Designing a minibinder against almond non-specific lipid-transfer protein 3

Target, from Prunus dulcis: KAMAAVSCGQVVNNLTPCINYVANGGALNPSCCTGVRSLYSLAQTTADRQSICNCLKQAVNGIPYTNANAGLAAGLPGKCGVNIPYKISPSTDCKSIK

Starting binder, 63 residues: SSLKERMQKIQEEFLKILALLKKEIKKAEKNGDKKEAERLERIHKRFFKNFLEFAEFVQELQQ

Computed backbone of the complex, before any changes:
């Protein structure tokens, strides 16, 4: 059994300040962007990026996800100054990420 | 470090439970059981609120 490069615990911990913003809107906590940038930096390999993708997909499946939330989640990497090659959604194909 | 790790694992389990609840809501909707779907939606909403409060505690510990 292979060990994941980045754990879901790390993903959730870094992105916790973002979850309220994505779920409810309002002000974007600066700690959210700090967490986003930290995860971006941790994602050094294809396996790291796929692990983070799977964890984000799981998180999105758990929160009250609406069309409004989808817009907030999709815009978040750009608001925090990072570019990721996929959309954060329940339907994202994490295996296709390089 | 051990306290932080344990709390992070609890956050992860919270998200897994939230995802399972959403799965059960979809199942109830597919079966036409509107009362069960509404009950589960109320439960999910309460769990999500608790998850957000717990997440704030974890952030305070990391400060």
């Amino acid at each position: 059994k292979a060990m994941a490069a980045v754990s879901c615990g790390q993903v959730v911990n870094n992105l916790t300040p973002c979850i309220n913003y994505v779920a409810n809107g309002g002000a974007l906590n600066p700690s959210c962007c700090t967490g986003v940038r930290s995860l971006y930096s941790l994602a050094q390999t294809t396996a790291d990026r796929q692990s983070i993708c799977n964890c984000l997909k799981q998180a999105v499946n758990g929160i009250p996800y609406t069309n409004a939330n989808a817009g907030l989640a999709a815009g978040l990497p750009g608001k925090c100054g990072v570019n990721i090659p996929y959309k954060i959604s329940p339907s994202t194909d994490c295996k296709s990420i390089k | 470090s051990s306290l932080k790790e344990r709390m992070q694992k609890i956050q992860e389990e919270f998200l897994k439970i939230l995802a399972l609840l959403k799965k059960e809501i979809k199942k109830a909707e597919k079966n036409g059981d509107k009362k069960e779907a509404e009950r589960l939606e109320r439960i999910h909403k309460r769990f999500f609120k608790n998850f957000l409060e717990f997440a704030e505690f974890v952030q305070e510990l990391q400060q």

Two binder helices covered a site formed by the target's helical stretch from C8 to A23 and the helix end and loop from A59 to P64. It offered hydrophobic side chains (V12, I19, I63, P64), polar ones (N13, T16, N20) and exposed backbone around G62. All structures and binding outcomes here were computed, not measured.

1. The first candidate changed Q to Y at position 11, E to N at 12, F to Y at 48 and L to H at 52. The originals touched, respectively, target V12 and T16, C8, the I19/P64 patch, and I19 and N20. Carrying these substitutions, the binder was predicted to bind worse than the start. No reliable pose emerged, though added polarity near target I19 may have hurt.

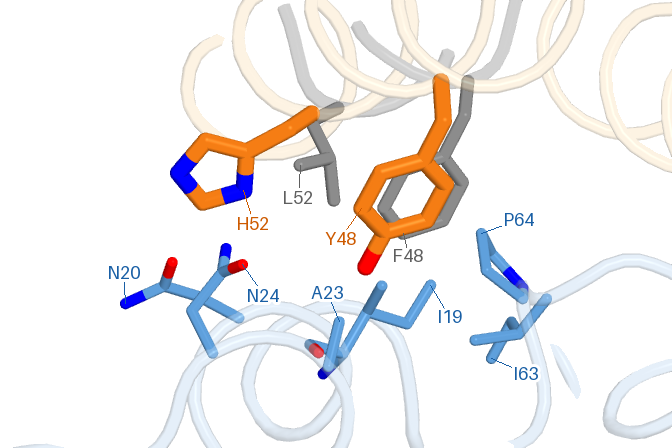
F to Y at 48 and L to H at 52 near target I19, N20 and P64, with old side chains gray, new ones orange and target residues blue. Here and below, any dashes link polar atoms that lie close in one sampled model; only those that persist from model to model count as bonds in the text.

2. Next came R to Y at position 6, L to I at 15, K to R at 45 and F to Y at 48. Only L15 (on target V12 and A59) and F48 (on I19, A23, I63 and P64) had steady contacts. The set was expected to leave binding about as it was. I15 traded target V12 for Q58, and Y48 kept I63 and P64, suggesting some tolerance in packing.

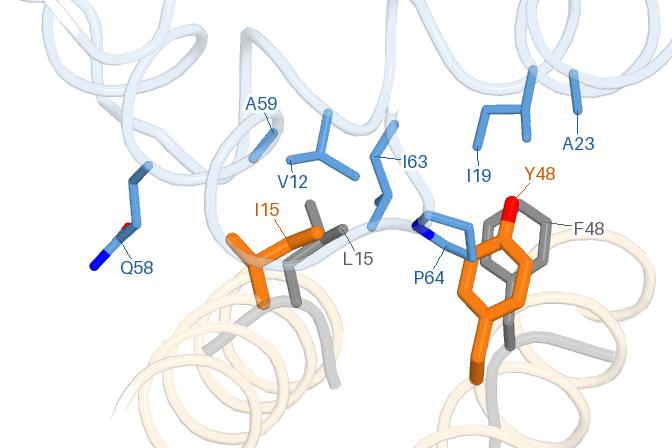
F to Y at 48 and L to I at 15, with target V12, I19, A59 and P64.

3. Q to T at position 11 and L to Q at 18 replaced residues touching target V12 and T16, and G62, respectively. These interface substitutions slightly disfavored predicted binding. The pose was uncertain, leaving the cause open.

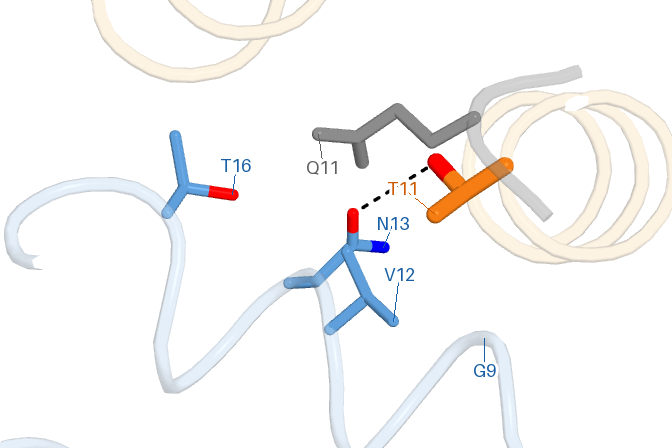
Q to T at 11 beside target V12, N13 and T16.

4. H to N at position 44 and Q to E at 59 altered residues hydrogen-bonded to the target backbone at G62 and N13. The resulting sequence bound more loosely in the model, without a dependable pose. Glutamate cannot donate glutamine's hydrogen bond, but neither substitution was tested alone.

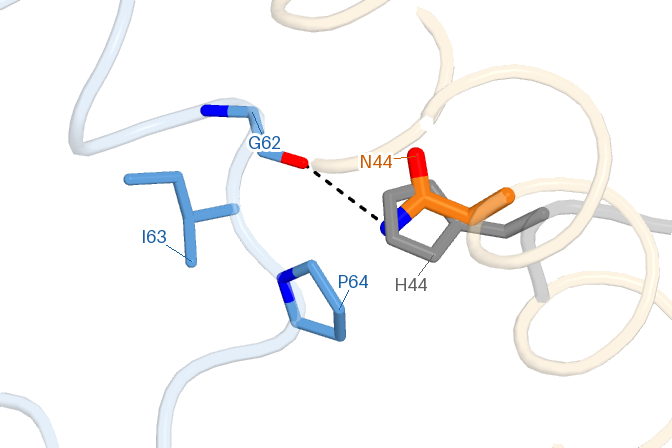
H to N at 44 beside target G62, I63 and P64.

5. This candidate combined Q to E at position 8, E to T at 12, K to V at 16 and L to E at 52. Q8 had touched target N13, E12 target C8, and L52 target I19 and N20; K16 had no steady partner. Assessed for binding, it was predicted to hold less strongly than the start. Its placement was unclear, though a carboxylate beside target I19 could be costly.

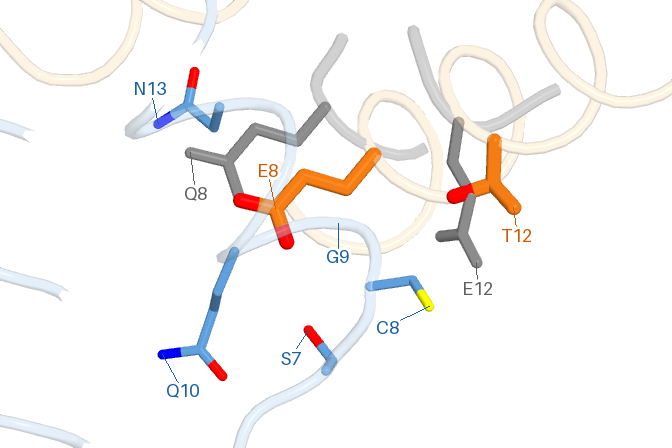
Q to E at 8 and E to T at 12 near target C8 and N13.

6. K to Q at position 16 accompanied K to L at 22 and Q to N at 59. K22 had bonded to the target backbone at N61 and I63, and Q59 at N13. The computed verdict was reduced binding. No trustworthy pose showed why, but leucine's side chain cannot hydrogen-bond and asparagine has less reach than glutamine.

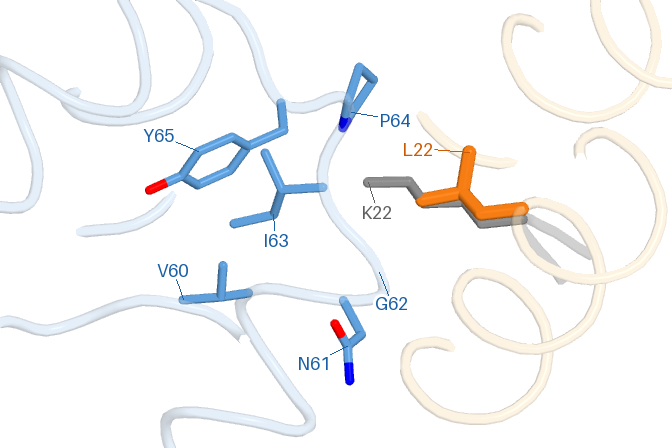
K to L at 22 near target N61, G62 and I63.

7. Q to E at position 8, K to T at 16 and Q to E at 59 changed two neighbors of target N13 and an unengaged lysine. Carrying these, the binder was predicted to bind like the start, though its pose was unsettled. Glutamate at 59 was apparently tolerable in this combination.

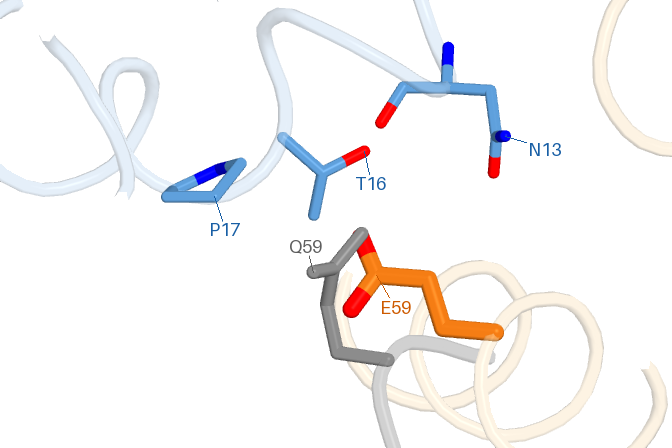
Q to E at 59 beside target N13, T16 and P17.

8. Still on the starting sequence came Q to E at position 8, Q to L at 11 and F to W at 48. The originals touched target N13, V12 and T16, and the I19/P64 patch, respectively. The trio was expected to improve binding slightly and was carried forward. E8 hydrogen-bonded to target N13 and reached G9 and Q10, L11 lay against V12 and N13, and W48 covered I19, I63 and P64. Together these may have outweighed losses such as the bond to target T16.

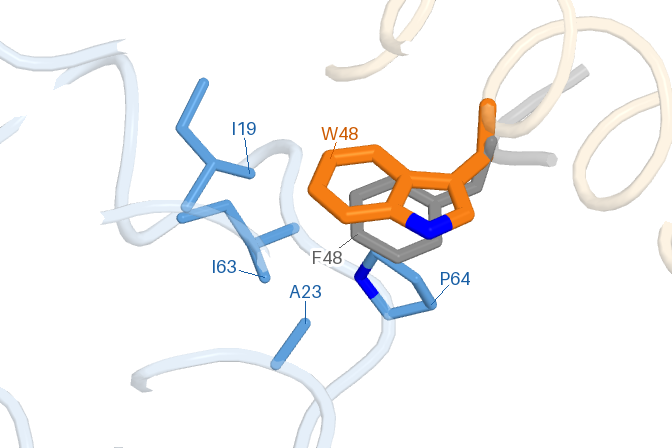
F to W at 48 among target I19, A23, I63 and P64.

9. E to M at position 8 and L to M at 11 revisited those contacts around target N13. Within the binding region, this pair disfavored predicted binding. M8 lost target Q10 and the N13 hydrogen bond, while M11 kept only V12. New bonds from binder E12 to target S7, C8 and G9 apparently did not compensate.

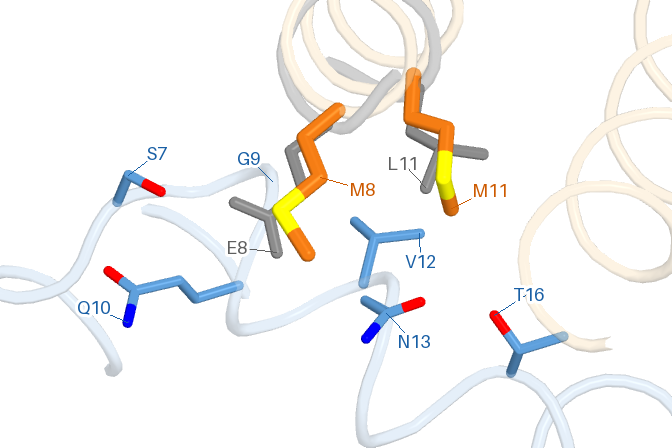
E to M at 8 and L to M at 11 near target Q10, V12 and N13.

10. Next were L to M at position 11, K to Y at 16 and W to V at 48. L11 had rested on target V12 and N13, K16 grazed Q58, and W48 covered the I19/P64 patch. This sequence was modelled as binding more loosely. Without a reliable pose the cause was unclear, though M11 had now featured in two setbacks.

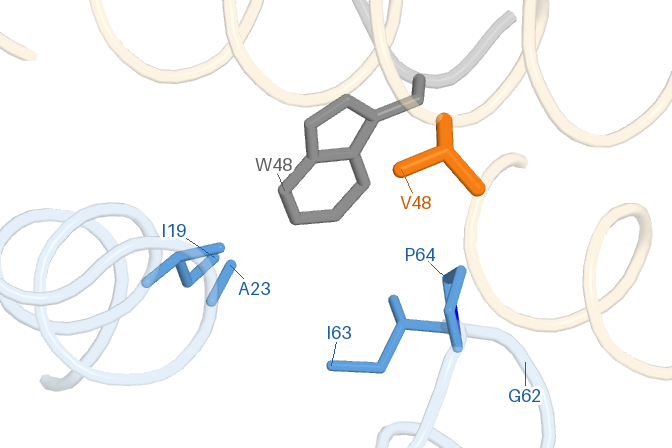
W to V at 48 near target I19, I63 and P64.

11. L to M at position 18 and A to N at 19 replaced a leucine on target G62 and an alanine brushing N61 and G62. When assessed, the variant was predicted to bind far more strongly, becoming the best design so far. M18 reached target P64 as well as G62, N19 hydrogen-bonded to the backbone of target Q58, and binder K22 regained its backbone bond to N61. Longer hydrophobic reach and extra backbone bonding probably secured this edge, though their shares could not be separated.

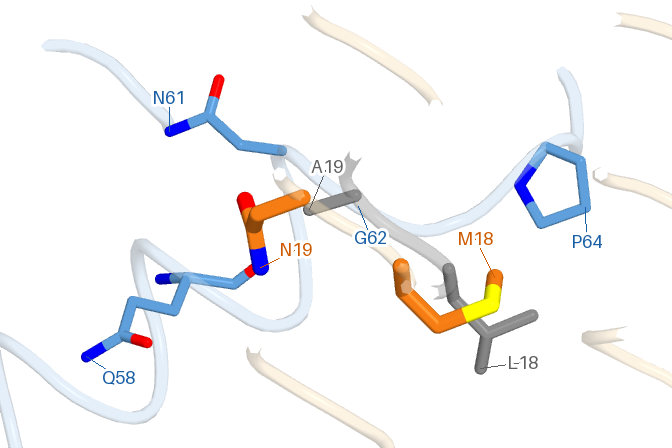
A to N at 19 and L to M at 18 with target Q58, N61, G62 and P64.

12. This candidate took E to N at position 8, E to Q at 12, F to M at 51 and V to Q at 58. The glutamates had contacted the target between C8 and N13, F51 touched V12, and V58 grazed N13. The computed verdict was greatly reduced binding. N8 kept only target G9, and M51 scarcely reached I19. Binder Q58 bonded to target N13, but the bonds lost to that residue from positions 8 and 59 may have mattered more.

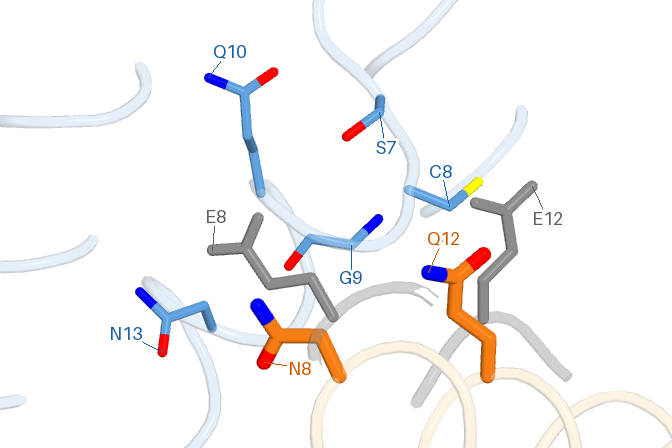
E to N at 8 and E to Q at 12 near target C8, G9 and N13.

13. E to D at position 12, L to M at 52 and A to H at 55 changed the partners of target C8, I19 and T16, respectively. Carrying them, the binder was predicted to bind far worse. All three made contacts, but binder Q59 lost both bonds to target N13, perhaps because the bulkier histidine shifted the second helix.

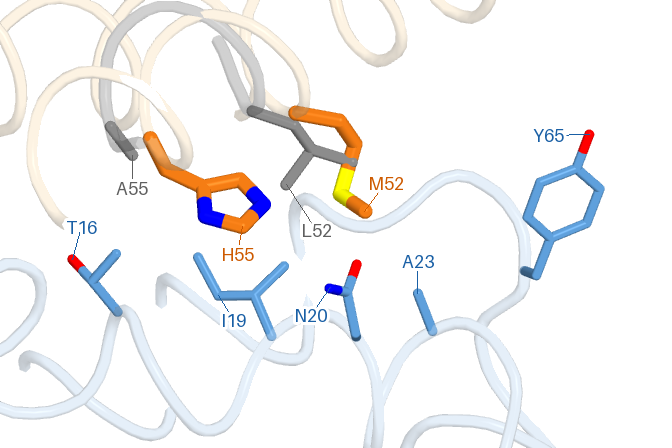
L to M at 52 and A to H at 55 near target T16, I19 and A23.

14. L to A at position 11, E to S at 12 and L to I at 15 altered contacts with target V12 and N13, C8, and Q58 and A59, respectively. They were expected to weaken binding greatly. A11 kept only target V12, S12 hardly reached C8, and binder E8 let go of N13. Although I15 added target V12, the shorter side chains probably loosened the first helix's fit.

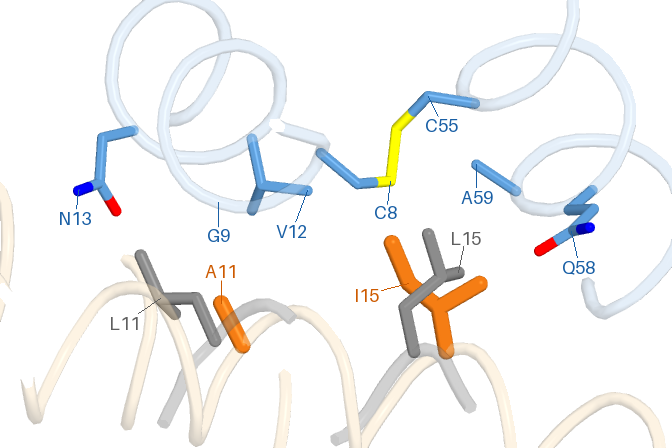
L to I at 15 and L to A at 11 near target V12, N13, Q58 and A59.

15. Next came K to Q at position 22, H to I at 44, A to Y at 55 and Q to L at 62. K22 and H44 had bonded to the target backbone from N61 to I63, A55 sat on T16, and Q62 bonded to N13. These interface substitutions strongly disfavored predicted binding, and no convincing pose formed. Lost hydrogen bonds and crowding at target T16 were both plausible causes.

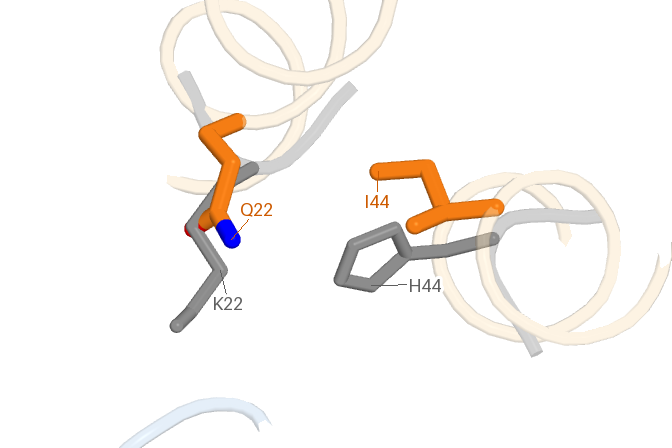
H to I at 44 and K to Q at 22, with the old binder laid onto the new pose.

16. This candidate made L to E at position 20, E to K at 38, L to K at 52 and L to V at 61. Only L52 had a steady partner, target I19. The sequence bound more tightly in the model and was carried forward. K52 still lay against target I19 and added a hydrogen bond to N20. Lysine's hydrocarbon stem and polar tip seemed suited to that boundary, although the other substitutions may have contributed.

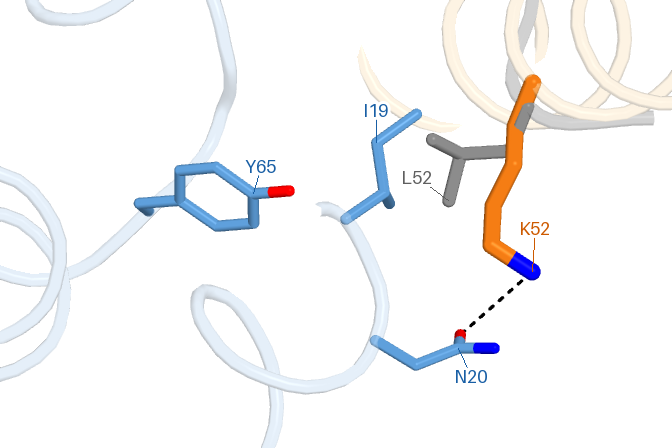
L to K at 52 with target I19, N20 and Y65.

17. E to L at position 12 and W to F at 48 replaced residues on target C8 and the I19/P64 patch. On assessment, the variant was predicted to bind far less strongly than the best design so far. Both positions kept their partners, and F48 added target A23. Binder K45 and Q59 slipped off target P64 and P17, but contacts hardly explained so large a drop.

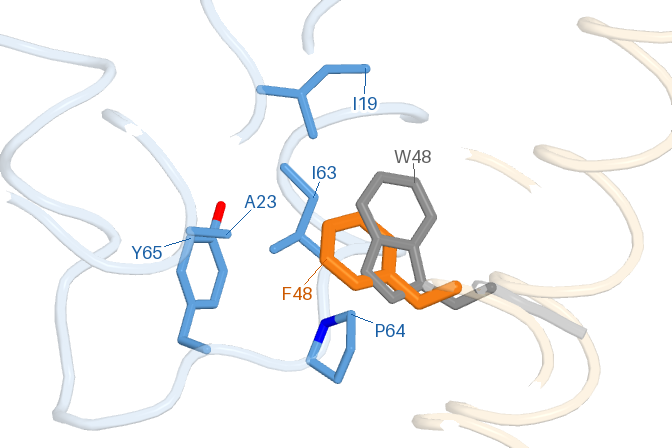
W to F at 48 among target I19, A23, I63 and P64.

18. H to V at position 44 and W to M at 48 changed the histidine bonded to target G62 and the ring covering I19, I63 and P64. The computed verdict was essentially unchanged binding, and neither was kept. V44 had no steady partner and M48 merely brushed target G62, so the contacts did not explain this tolerance.

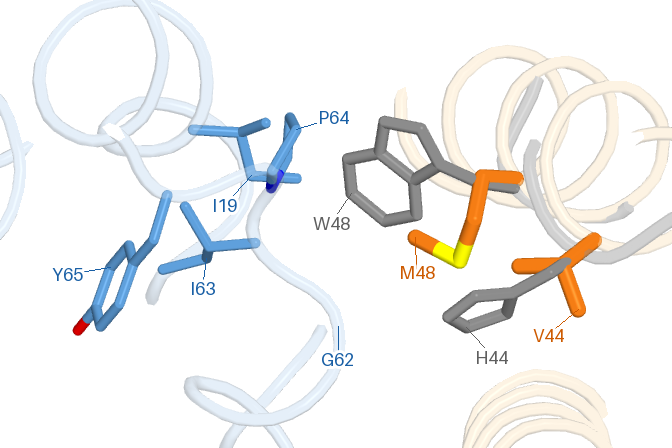
W to M at 48 and H to V at 44 near target I19, G62 and P64.

19. K to I at position 4, H to R at 44 and E to K at 56 followed. K4 had grazed target N13, H44 held G62 and P64, and E56 grazed T16 and N20. Carrying these, the binder was predicted to bind like the best design so far, which stayed in place. R44 kept only target P64 and K52 lost its bond to N20, possibly offset by new contacts between binder K22 and target N61.

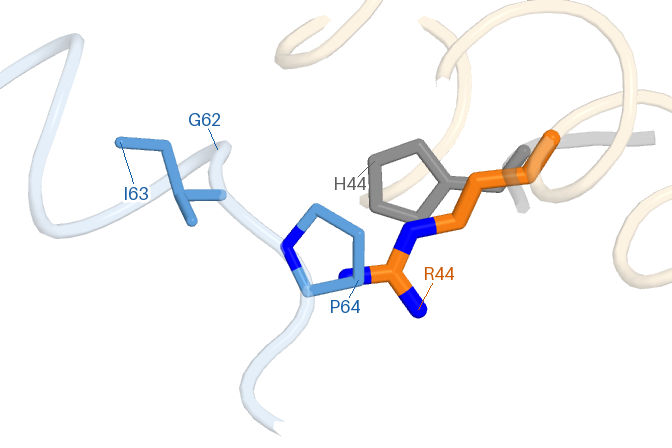
H to R at 44 beside target G62, I63 and P64.

The best design overall was candidate 16, which included the substitutions of candidates 8 and 11. It was predicted to bind far better than the start, with a confidently modelled interface.

Final sequence: SSLKERMEKILEEFLKIMNELKKEIKKAEKNGDKKEAKRLERIHKRFWKNFKEFAEFVQEVQQ

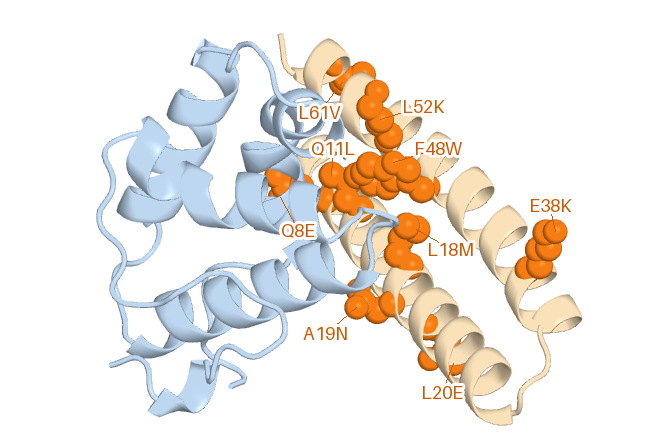
The final complex, with the target pale blue, the binder pale orange and side chains differing from the start as orange spheres.

The predictions favored hydrogen-bonding side chains around target N13, supplied by binder E8, Q59 and Q62, and donors facing the target backbone from Q58 to G62, notably N19 and K22. Between these anchors they favored hydrophobic packing: L11 and F51 on target V12, L15 on A59, and M18 on G62 and P64. Lysine at binder position 52 appeared to suit the boundary between target I19 and N20. Binder H44 and W48 covered the loop, but could be replaced together at little predicted cost.

The predictions argued against bulky rings at binder position 55, methionine or small residues at 11, and giving up K22. Every candidate that replaced binder E12 also fared worse, despite that residue's modest contact with target C8. Because substitutions always came in groups, these preferences remain inferences.